Designing a minibinder against a Succinivibrionaceae cupin protein

The target was a cupin domain-containing protein from Succinivibrionaceae, possibly a single domain of it.

Target sequence: MAFEVVLSDKSKKFENKSESEHVSFCDIGEFACIKDYIMECPDAKLTMNSKLFLKDLLKFTGMEMSFGYMEPDTVGPFSHKHKLNEEVYIVLSGNGTMTVDNKDYSLKEGSVMRIDPAGVRKLSSGNKGLTYICIQTKSNSLEGYTMTDGEIL

The starting design was a 91-residue minibinder: GIDYDFELTEDEKATLEIIAQYIGDEEAFEEFAEMLKEGLKKAGVTIDENSDDNALNLMANYSREFRKNGSDEALKELIENAKVVFKLLFQ

In silico complex, binder last:
Amino acid sequence: MAFEVVLSDKSKKFENKSESEHVSFCDIGEFACIKDYIMECPDAKLTMNSKLFLKDLLKFTGMEMSFGYMEPDTVGPFSHKHKLNEEVYIVLSGNGTMTVDNKDYSLKEGSVMRIDPAGVRKLSSGNKGLTYICIQTKSNSLEGYTMTDGEIL
Amino acid sequence: GIDYDFELTEDEKATLEIIAQYIGDEEAFEEFAEMLKEGLKKAGVTIDENSDDNALNLMANYSREFRKNGSDEALKELIENAKVVFKLLFQ
Repeated sequence: MAFEVVLSDKSKKFENKSESEHVSFCDIGEFACIKDYIMECPDAKLTMNSKLFLKDLLKFTGMEMSFGYMEPDTVGPFSHKHKLNEEVYIVLSGNGTMTVDNKDYSLKEGSVMRIDPAGVRKLSSGNKGLTYICIQTKSNSLEGYTMTDGEIL
Repeated sequence: GIDYDFELTEDEKATLEIIAQYIGDEEAFEEFAEMLKEGLKKAGVTIDENSDDNALNLMANYSREFRKNGSDEALKELIENAKVVFKLLFQ
């Protein structure tokens, strides 16, 4: 089953979406407009507001990345953990709390948090709402550093 | 363990591992599915409850079919629908 991206305002569309041999590219608009994205899964009869998954859209092979918006004073549905993937959260605007292993971490614009697979986490938004990026990638998968993996031409 | 005769991706194996905790008992699975439904609503997910074939209803139906006859097709469909639900809950 696949998710389809729809904007809540039908006059808005992805800008400059393109594909070439080595590049998948798009403009997602202003971060304030993340709340207007809708992820539809027609086969499942499920629709998720204020979320944008990039992996399938841009053909990522080493990570998932999503943009999300939580309305003010929203508590995430579950504490959970992962088996293989670490997560990185980057807060773009608003405020909130990430609870990890029963300890609360205050989030604000510019907060960056990495969570080990085993970290039991739950995300909540504060009174300003919360706009964020979440990245998932397999823990310990980064090989080489820029100077040894890079090649000057 | 659950017996099946087809290949699963790593994500599907992880999905099955969760399902396996509940699939053997109809009441346990119904309570699990209700918990998932409430979680989806809290996460801002709209469920087309007028549709008999939304992912939650399909999970319930295919879990009953699998408990009844061990169908590989029912298990595949159960895993497929559960994977979508879990993706929305465990981000």

The site centred on a target strand carrying K45, L46, T47 and M48, which paired with a short binder strand. Binder helices met the target's F3 and F53, as well as a loop bearing P77 and F78. All structures and binding effects described here were computed, not measured.

Each candidate was made from the best design so far, called the reference, and compared with it. Swaps always name binder residues.

1. G44Q+D48Y+D53K changed three loop residues. G44 had grazed the target's T47 to N49, while D48 made a backbone hydrogen bond and D53 a salt bridge with its K45. The candidate scored far below the reference, the starting design, and could not be placed confidently on the target. Putting a positive charge beside K45 may have contributed.

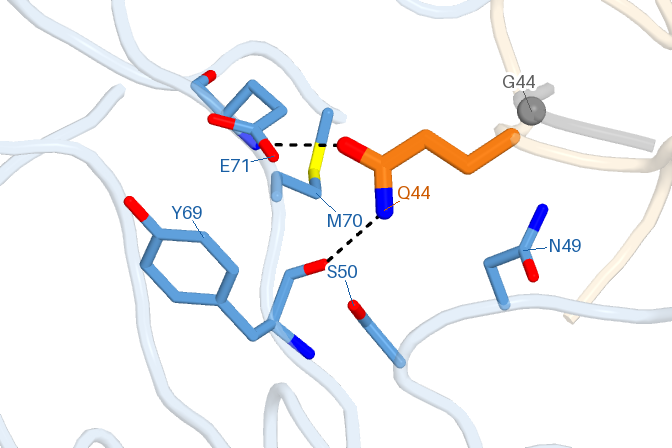
G44Q is shown with the old residue gray, the new one orange and the target's N49, Y69 and E71 blue. In every panel, a dashed line is a polar contact in that particular model; the text follows the consensus of the predictions, so the two can differ.

2. G44Q+K76R+E80L paired the same glycine swap with two in helix 4, where K76 had no lasting contact and E80 touched the target's M1. Computed binding went up, and this became the reference. Q44 hydrogen-bonded to the target's N49 and the backbone of Y69 and E71, and L80 rested against its F3. Extended strand pairing and a hydrophobic contact were both plausible causes.

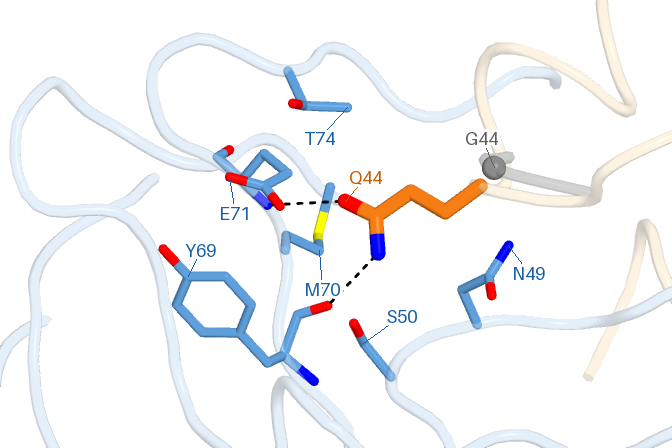
G44Q is shown with target residues N49, Y69, E71 and T74.

3. K42F+I47V+N54H+Q91R replaced residues that touched the target's P77, L46, K45 and K51, respectively. Predicted binding was about unchanged, and the reference stayed. F42 spread over the target's M70 and T74 to P77, and R91 formed a salt bridge with its E64. Contacts lost at the target's N49 and K45 may have offset these gains.

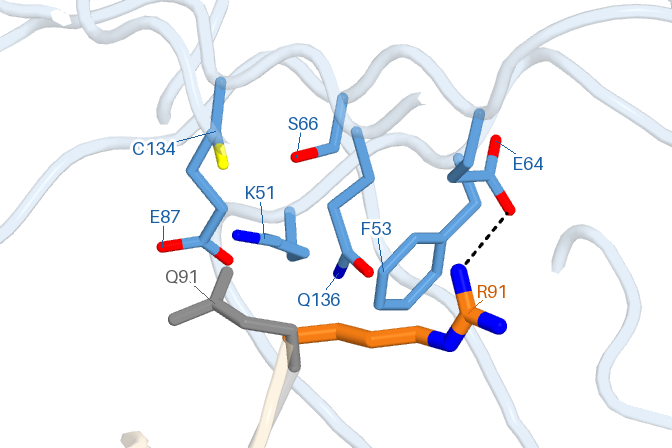
Q91R appears with target residues K51, F53 and E64.

4. In A43S+V84Q+V85Q+F90I, A43 had lain against the target's P77, V84 against V5 and A44, and F90 against F78 and H80, while V85 brushed L46. The candidate was predicted to bind far more weakly. No reliable complex emerged, perhaps because polar glutamines suited the hydrophobic face of helix 4 poorly.

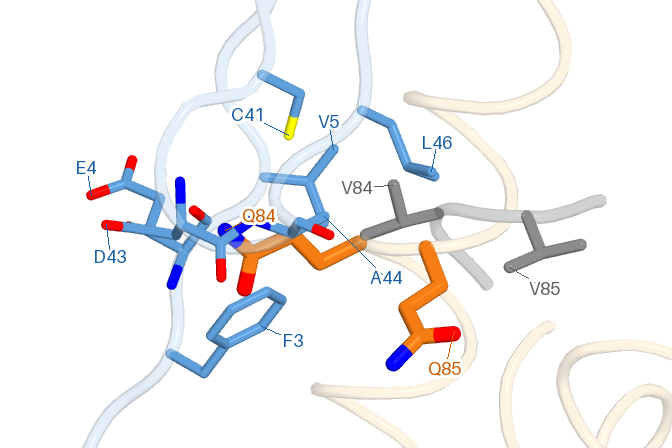
V84Q and V85Q are laid onto the earlier design's pose, near target residues F3, V5, A44 and L46.

5. V45S+K83W+Q91F altered V45, which sat on the target's L46 and M48, K83, which skimmed V5, and Q91, which hydrogen-bonded to K51. Computed binding went down sharply. S45 hardly reached the target and W83 found no stable partner, though F91 touched the target's K51 and Q136. Losing valine's nonpolar cover over the target strand was a likely cost.

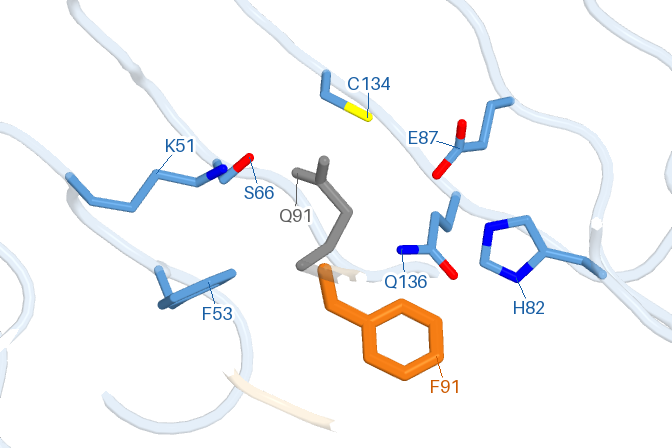
Q91F is drawn with target residues K51, F53 and Q136.

6. K37R+F90Q changed a lysine without steady target contact and a phenylalanine lying against the target's F78 and H80. The pair was predicted to strengthen binding and was carried forward. R37 also stayed clear of the target, whereas Q90 kept contact with H80 and added a backbone hydrogen bond to it. That suggested position 90 mattered more, although neither swap was tested alone.

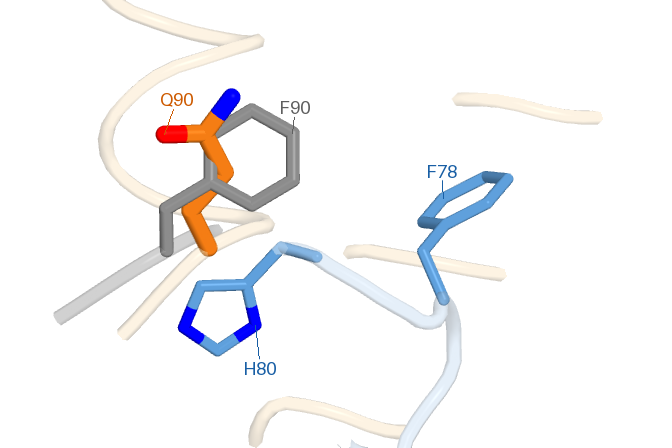
F90Q is shown beside target residues F78 and H80.

7. K42R+A55F replaced K42, next to the target's P77, and A55, which nestled against A44 and shared a backbone hydrogen bond with it. The candidate scored below the reference. R42 still met P77, and F55 touched the target's A44 and L46 but lacked the backbone bond. The bulky ring may have held the two backbones apart.

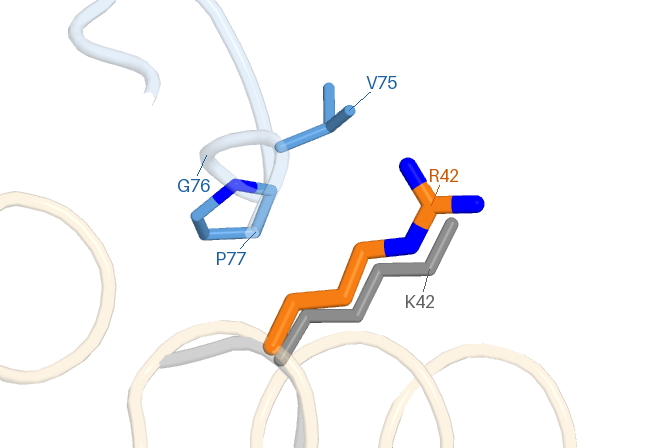
K42R appears with target residues V75, G76 and P77.

8. A43L+D53L+V84E involved a contact with the target's P77, the salt bridge to K45 and a contact with F3, in that order. These swaps were expected to reduce affinity greatly. L43 stayed on P77, but L53 could form no salt bridge, and E84 met the target's M1 instead of F3. Removing a paired charge and adding one at a hydrophobic patch probably both hurt.

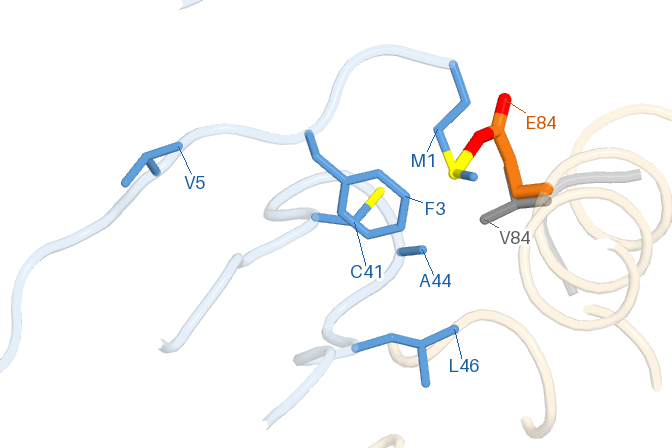
V84E is drawn among target residues M1, F3, C41 and L46.

9. In Q44H+D53N+V84S, Q44 had hydrogen-bonded to the target's N49, Y69 and E71, D53 had paired with K45, and V84 had touched F3. Computed binding fell steeply, and the model gave no trustworthy placement. Neutral asparagine and small, polar serine plausibly gave up the charge pairing and the hydrophobic packing, while histidine's share was unclear.

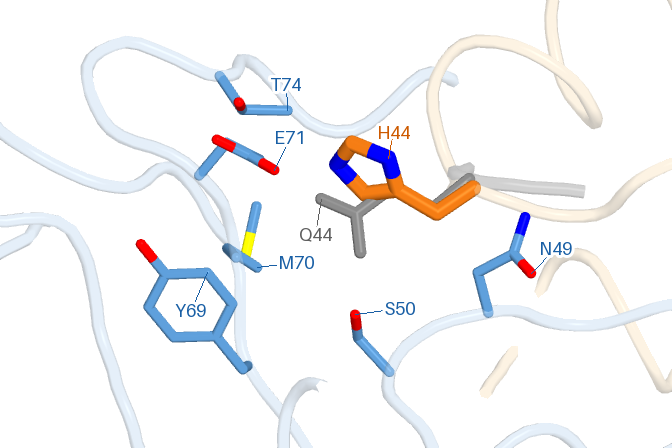
Q44H is shown with target residues N49, Y69 and E71.

10. Q44E+A55G+L80F+V85N changed the same glutamine, the alanine bonded to the target's A44, and two residues lightly touching its F3 and L46. The candidate scored far below the reference. Without a dependable complex, contacts could not explain this, though glycine and asparagine both tend to destabilize helices.

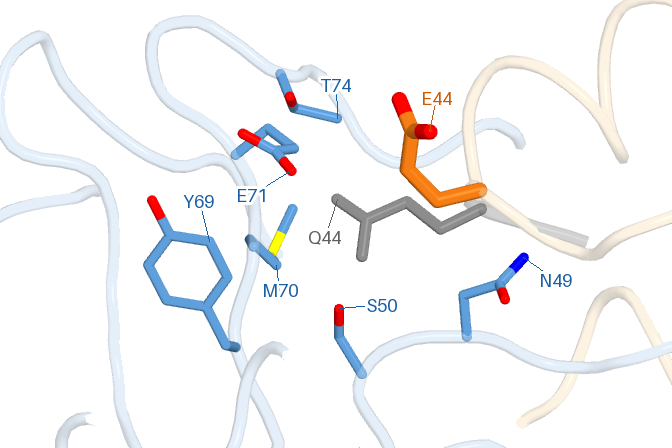
Q44E is laid onto the earlier design's pose, beside target residues N49, Y69 and E71.

11. I47F+N54Q replaced side chains resting on the target's L46 and K45. The pair was predicted to weaken binding greatly, and the binder's placement became uncertain. Since valine at 47 and histidine at 54 had been tolerated together, an oversized ring at 47 was a reasonable suspect.

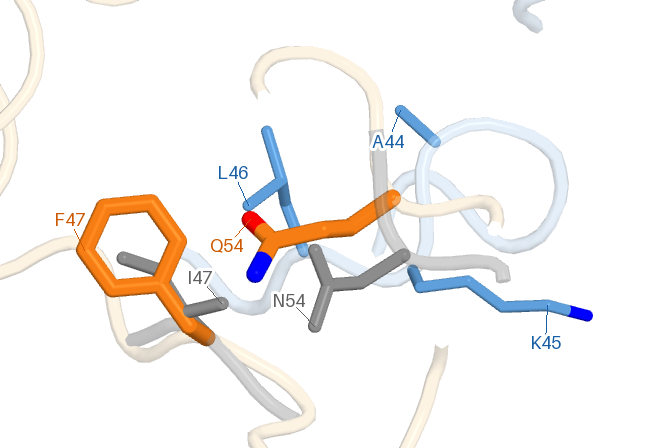
I47F and N54Q appear with target residues A44, K45 and L46.

12. Q44I+D53Y exchanged the glutamine bonded to the target's N49, Y69 and E71 and the aspartate paired with its K45. Expected affinity dropped markedly, with no convincing bound arrangement. Isoleucine offers no side-chain hydrogen bonds and tyrosine no negative charge, so either swap could have been responsible.

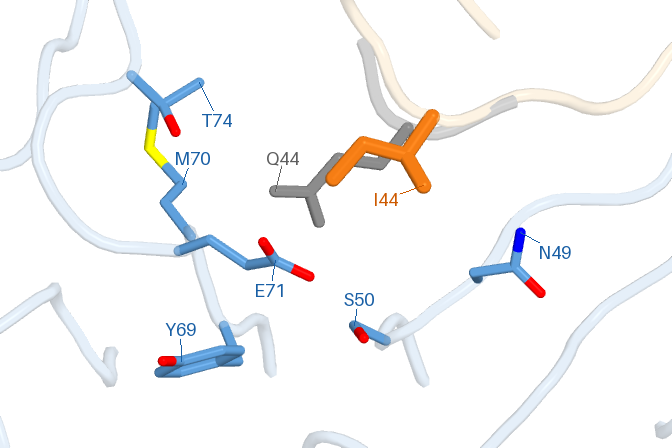
Q44I is drawn with target residues N49, Y69 and E71.

13. K13E+A14L+L88A+Q91N changed two helix 1 residues without lasting contacts, along with L88, on the target's L46 and M48, and Q91, on its M48, K51 and F53. The candidate was predicted to bind more tightly and became the reference. L14 reached the target's K83, A88 retained M48, and N91 hydrogen-bonded to S66 and Y89 while lying against Y89 and Y132. The binder's E17 and K87 regained salt bridges to the target's K83 and E64, and E13 remained free. Smaller side chains may have let the binder's tail settle more closely.

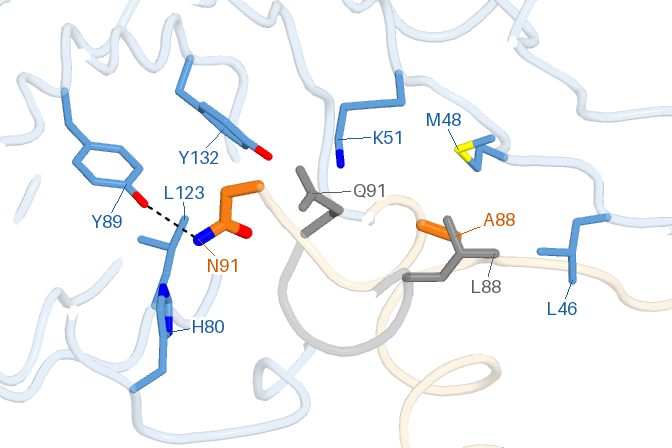
Q91N and L88A are shown with target residues M48, K51, Y89 and Y132.

14. Q44G+L80A trimmed the glutamine at the target's N49, Y69 and E71 and the leucine on its F3. Computed binding went far down. G44 kept the backbone bonds to N49 and A80 still touched F3, but the bonds to Y69 and E71 vanished, as did one from the binder's T46 to N49. A more flexible loop and a smaller hydrophobic contact were possible causes.

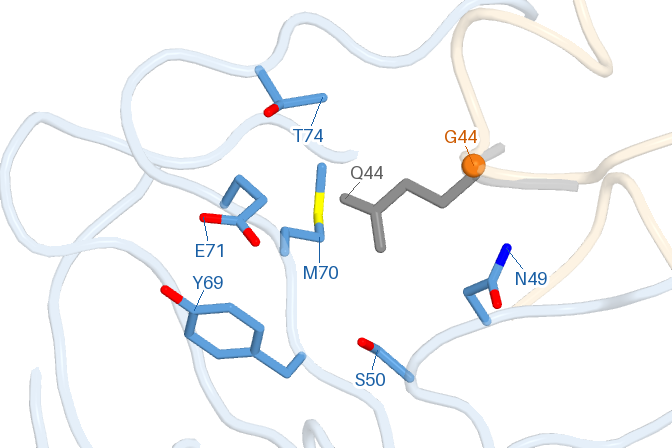
Q44G appears beside target residues N49, Y69 and E71.

15. K42Y+N91V replaced the lysine on the target's P77 and the asparagine engaging its S66, Y89 and Y132. The candidate scored far below the reference and had no reliably modelled position. An aromatic residue at 42 had been tolerated earlier, so losing the polar side chain at 91 seemed the likelier cause.

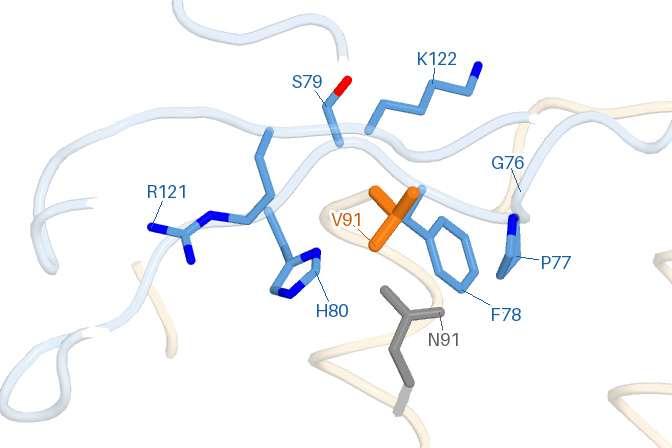
N91V is laid onto the earlier design's pose, with target residues P77, F78 and H80.

16. In Q44N+N81P+Q90K, Q44 had bonded to the target's N49, Y69 and E71, N81 had touched F3, and the backbone of Q90 had bonded to K51. The swaps were expected to enhance affinity and were kept. N44 held the backbone bonds to N49 and also leaned on it, P81 and the binder's L58 met F3, and K90 added contact with the target's H80. Closer packing may have helped, and the bonds to Y69 and E71 appeared dispensable.

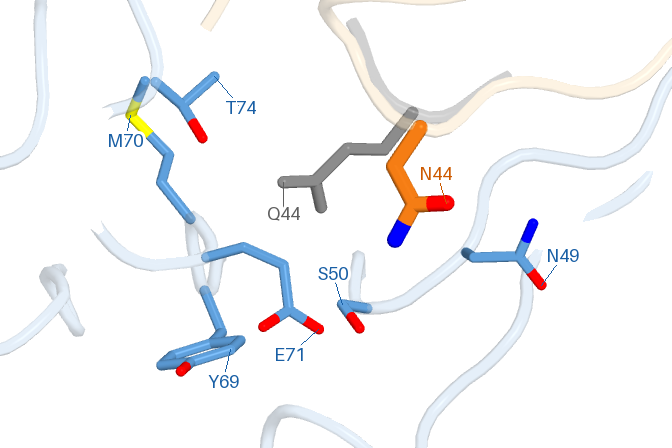
Q44N is drawn with target residues N49, Y69 and E71.

17. I47Y+K87I+N91V altered I47, on the target's L46, K87, which touched V5 and F53 and paired with E64, and N91, which met K51, S66, Y89 and C134. The candidate was predicted to bind more weakly. Y47 only grazed the target strand, I87 kept F53 without the salt bridge, and V91 traded the asparagine's contacts for a backbone bond to the target's Y132. Any of these losses could have contributed.

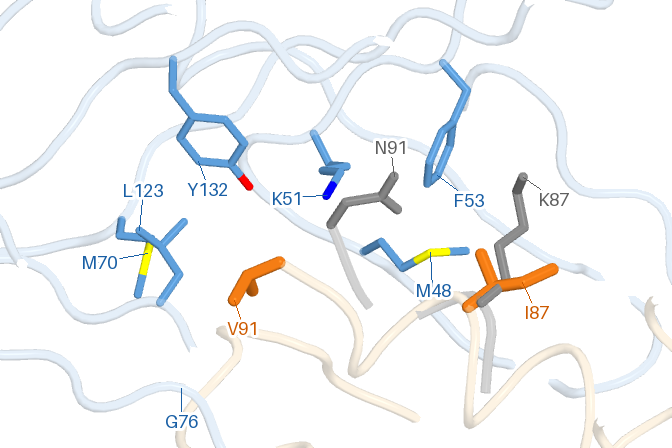
N91V and K87I are shown with target residues K51, F53 and Y132.

The best design overall was candidate 16, which scored far above the start and had a confidently predicted interface. Relative to the start, it carried K13E+A14L+K37R+G44N+K76R+E80L+N81P+L88A+F90K+Q91N.

Final sequence: GIDYDFELTEDEELTLEIIAQYIGDEEAFEEFAEMLREGLKKANVTIDENSDDNALNLMANYSREFRKNGSDEALRELILPAKVVFKALKN

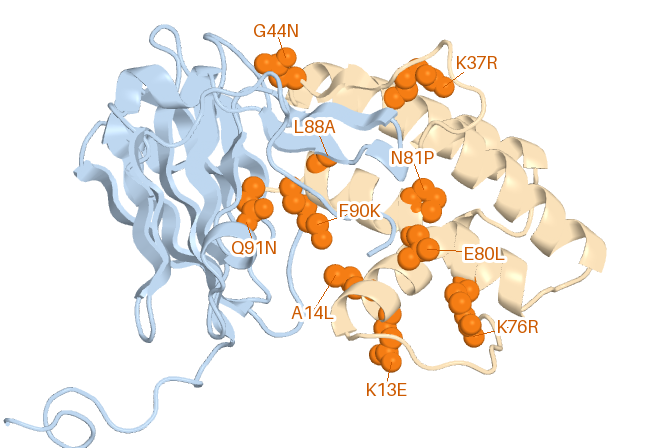
The final complex is shown with the target pale blue, the binder pale orange and side chains differing from the start as orange spheres.

Because swaps always came in groups, the preferences of single positions remained inferences. The predictions favored backbone pairing along the target's A44 to N49, supplied by binder positions 44, 46, 48 and 55. The preferred side chains there were asparagine or glutamine at 44, compact aliphatic ones at 45 and 47 against the target's L46, alanine at 55, and aspartate at 53 opposite the target's K45.

Around that strand, they favored nonpolar residues at binder positions 80 and 84 over the target's F3, and lysine at 87 near its E64. The binder's tail scored best with a small residue at 88, a long polar one at 90, and asparagine at 91 reaching the target's S66 and Y89.

The changes to avoid were those that accompanied weaker predicted binding: removing the negative charge at binder position 53, putting polar residues at 45, 84 or 85, placing aromatic rings at 47 or 55, and substituting valine at 91.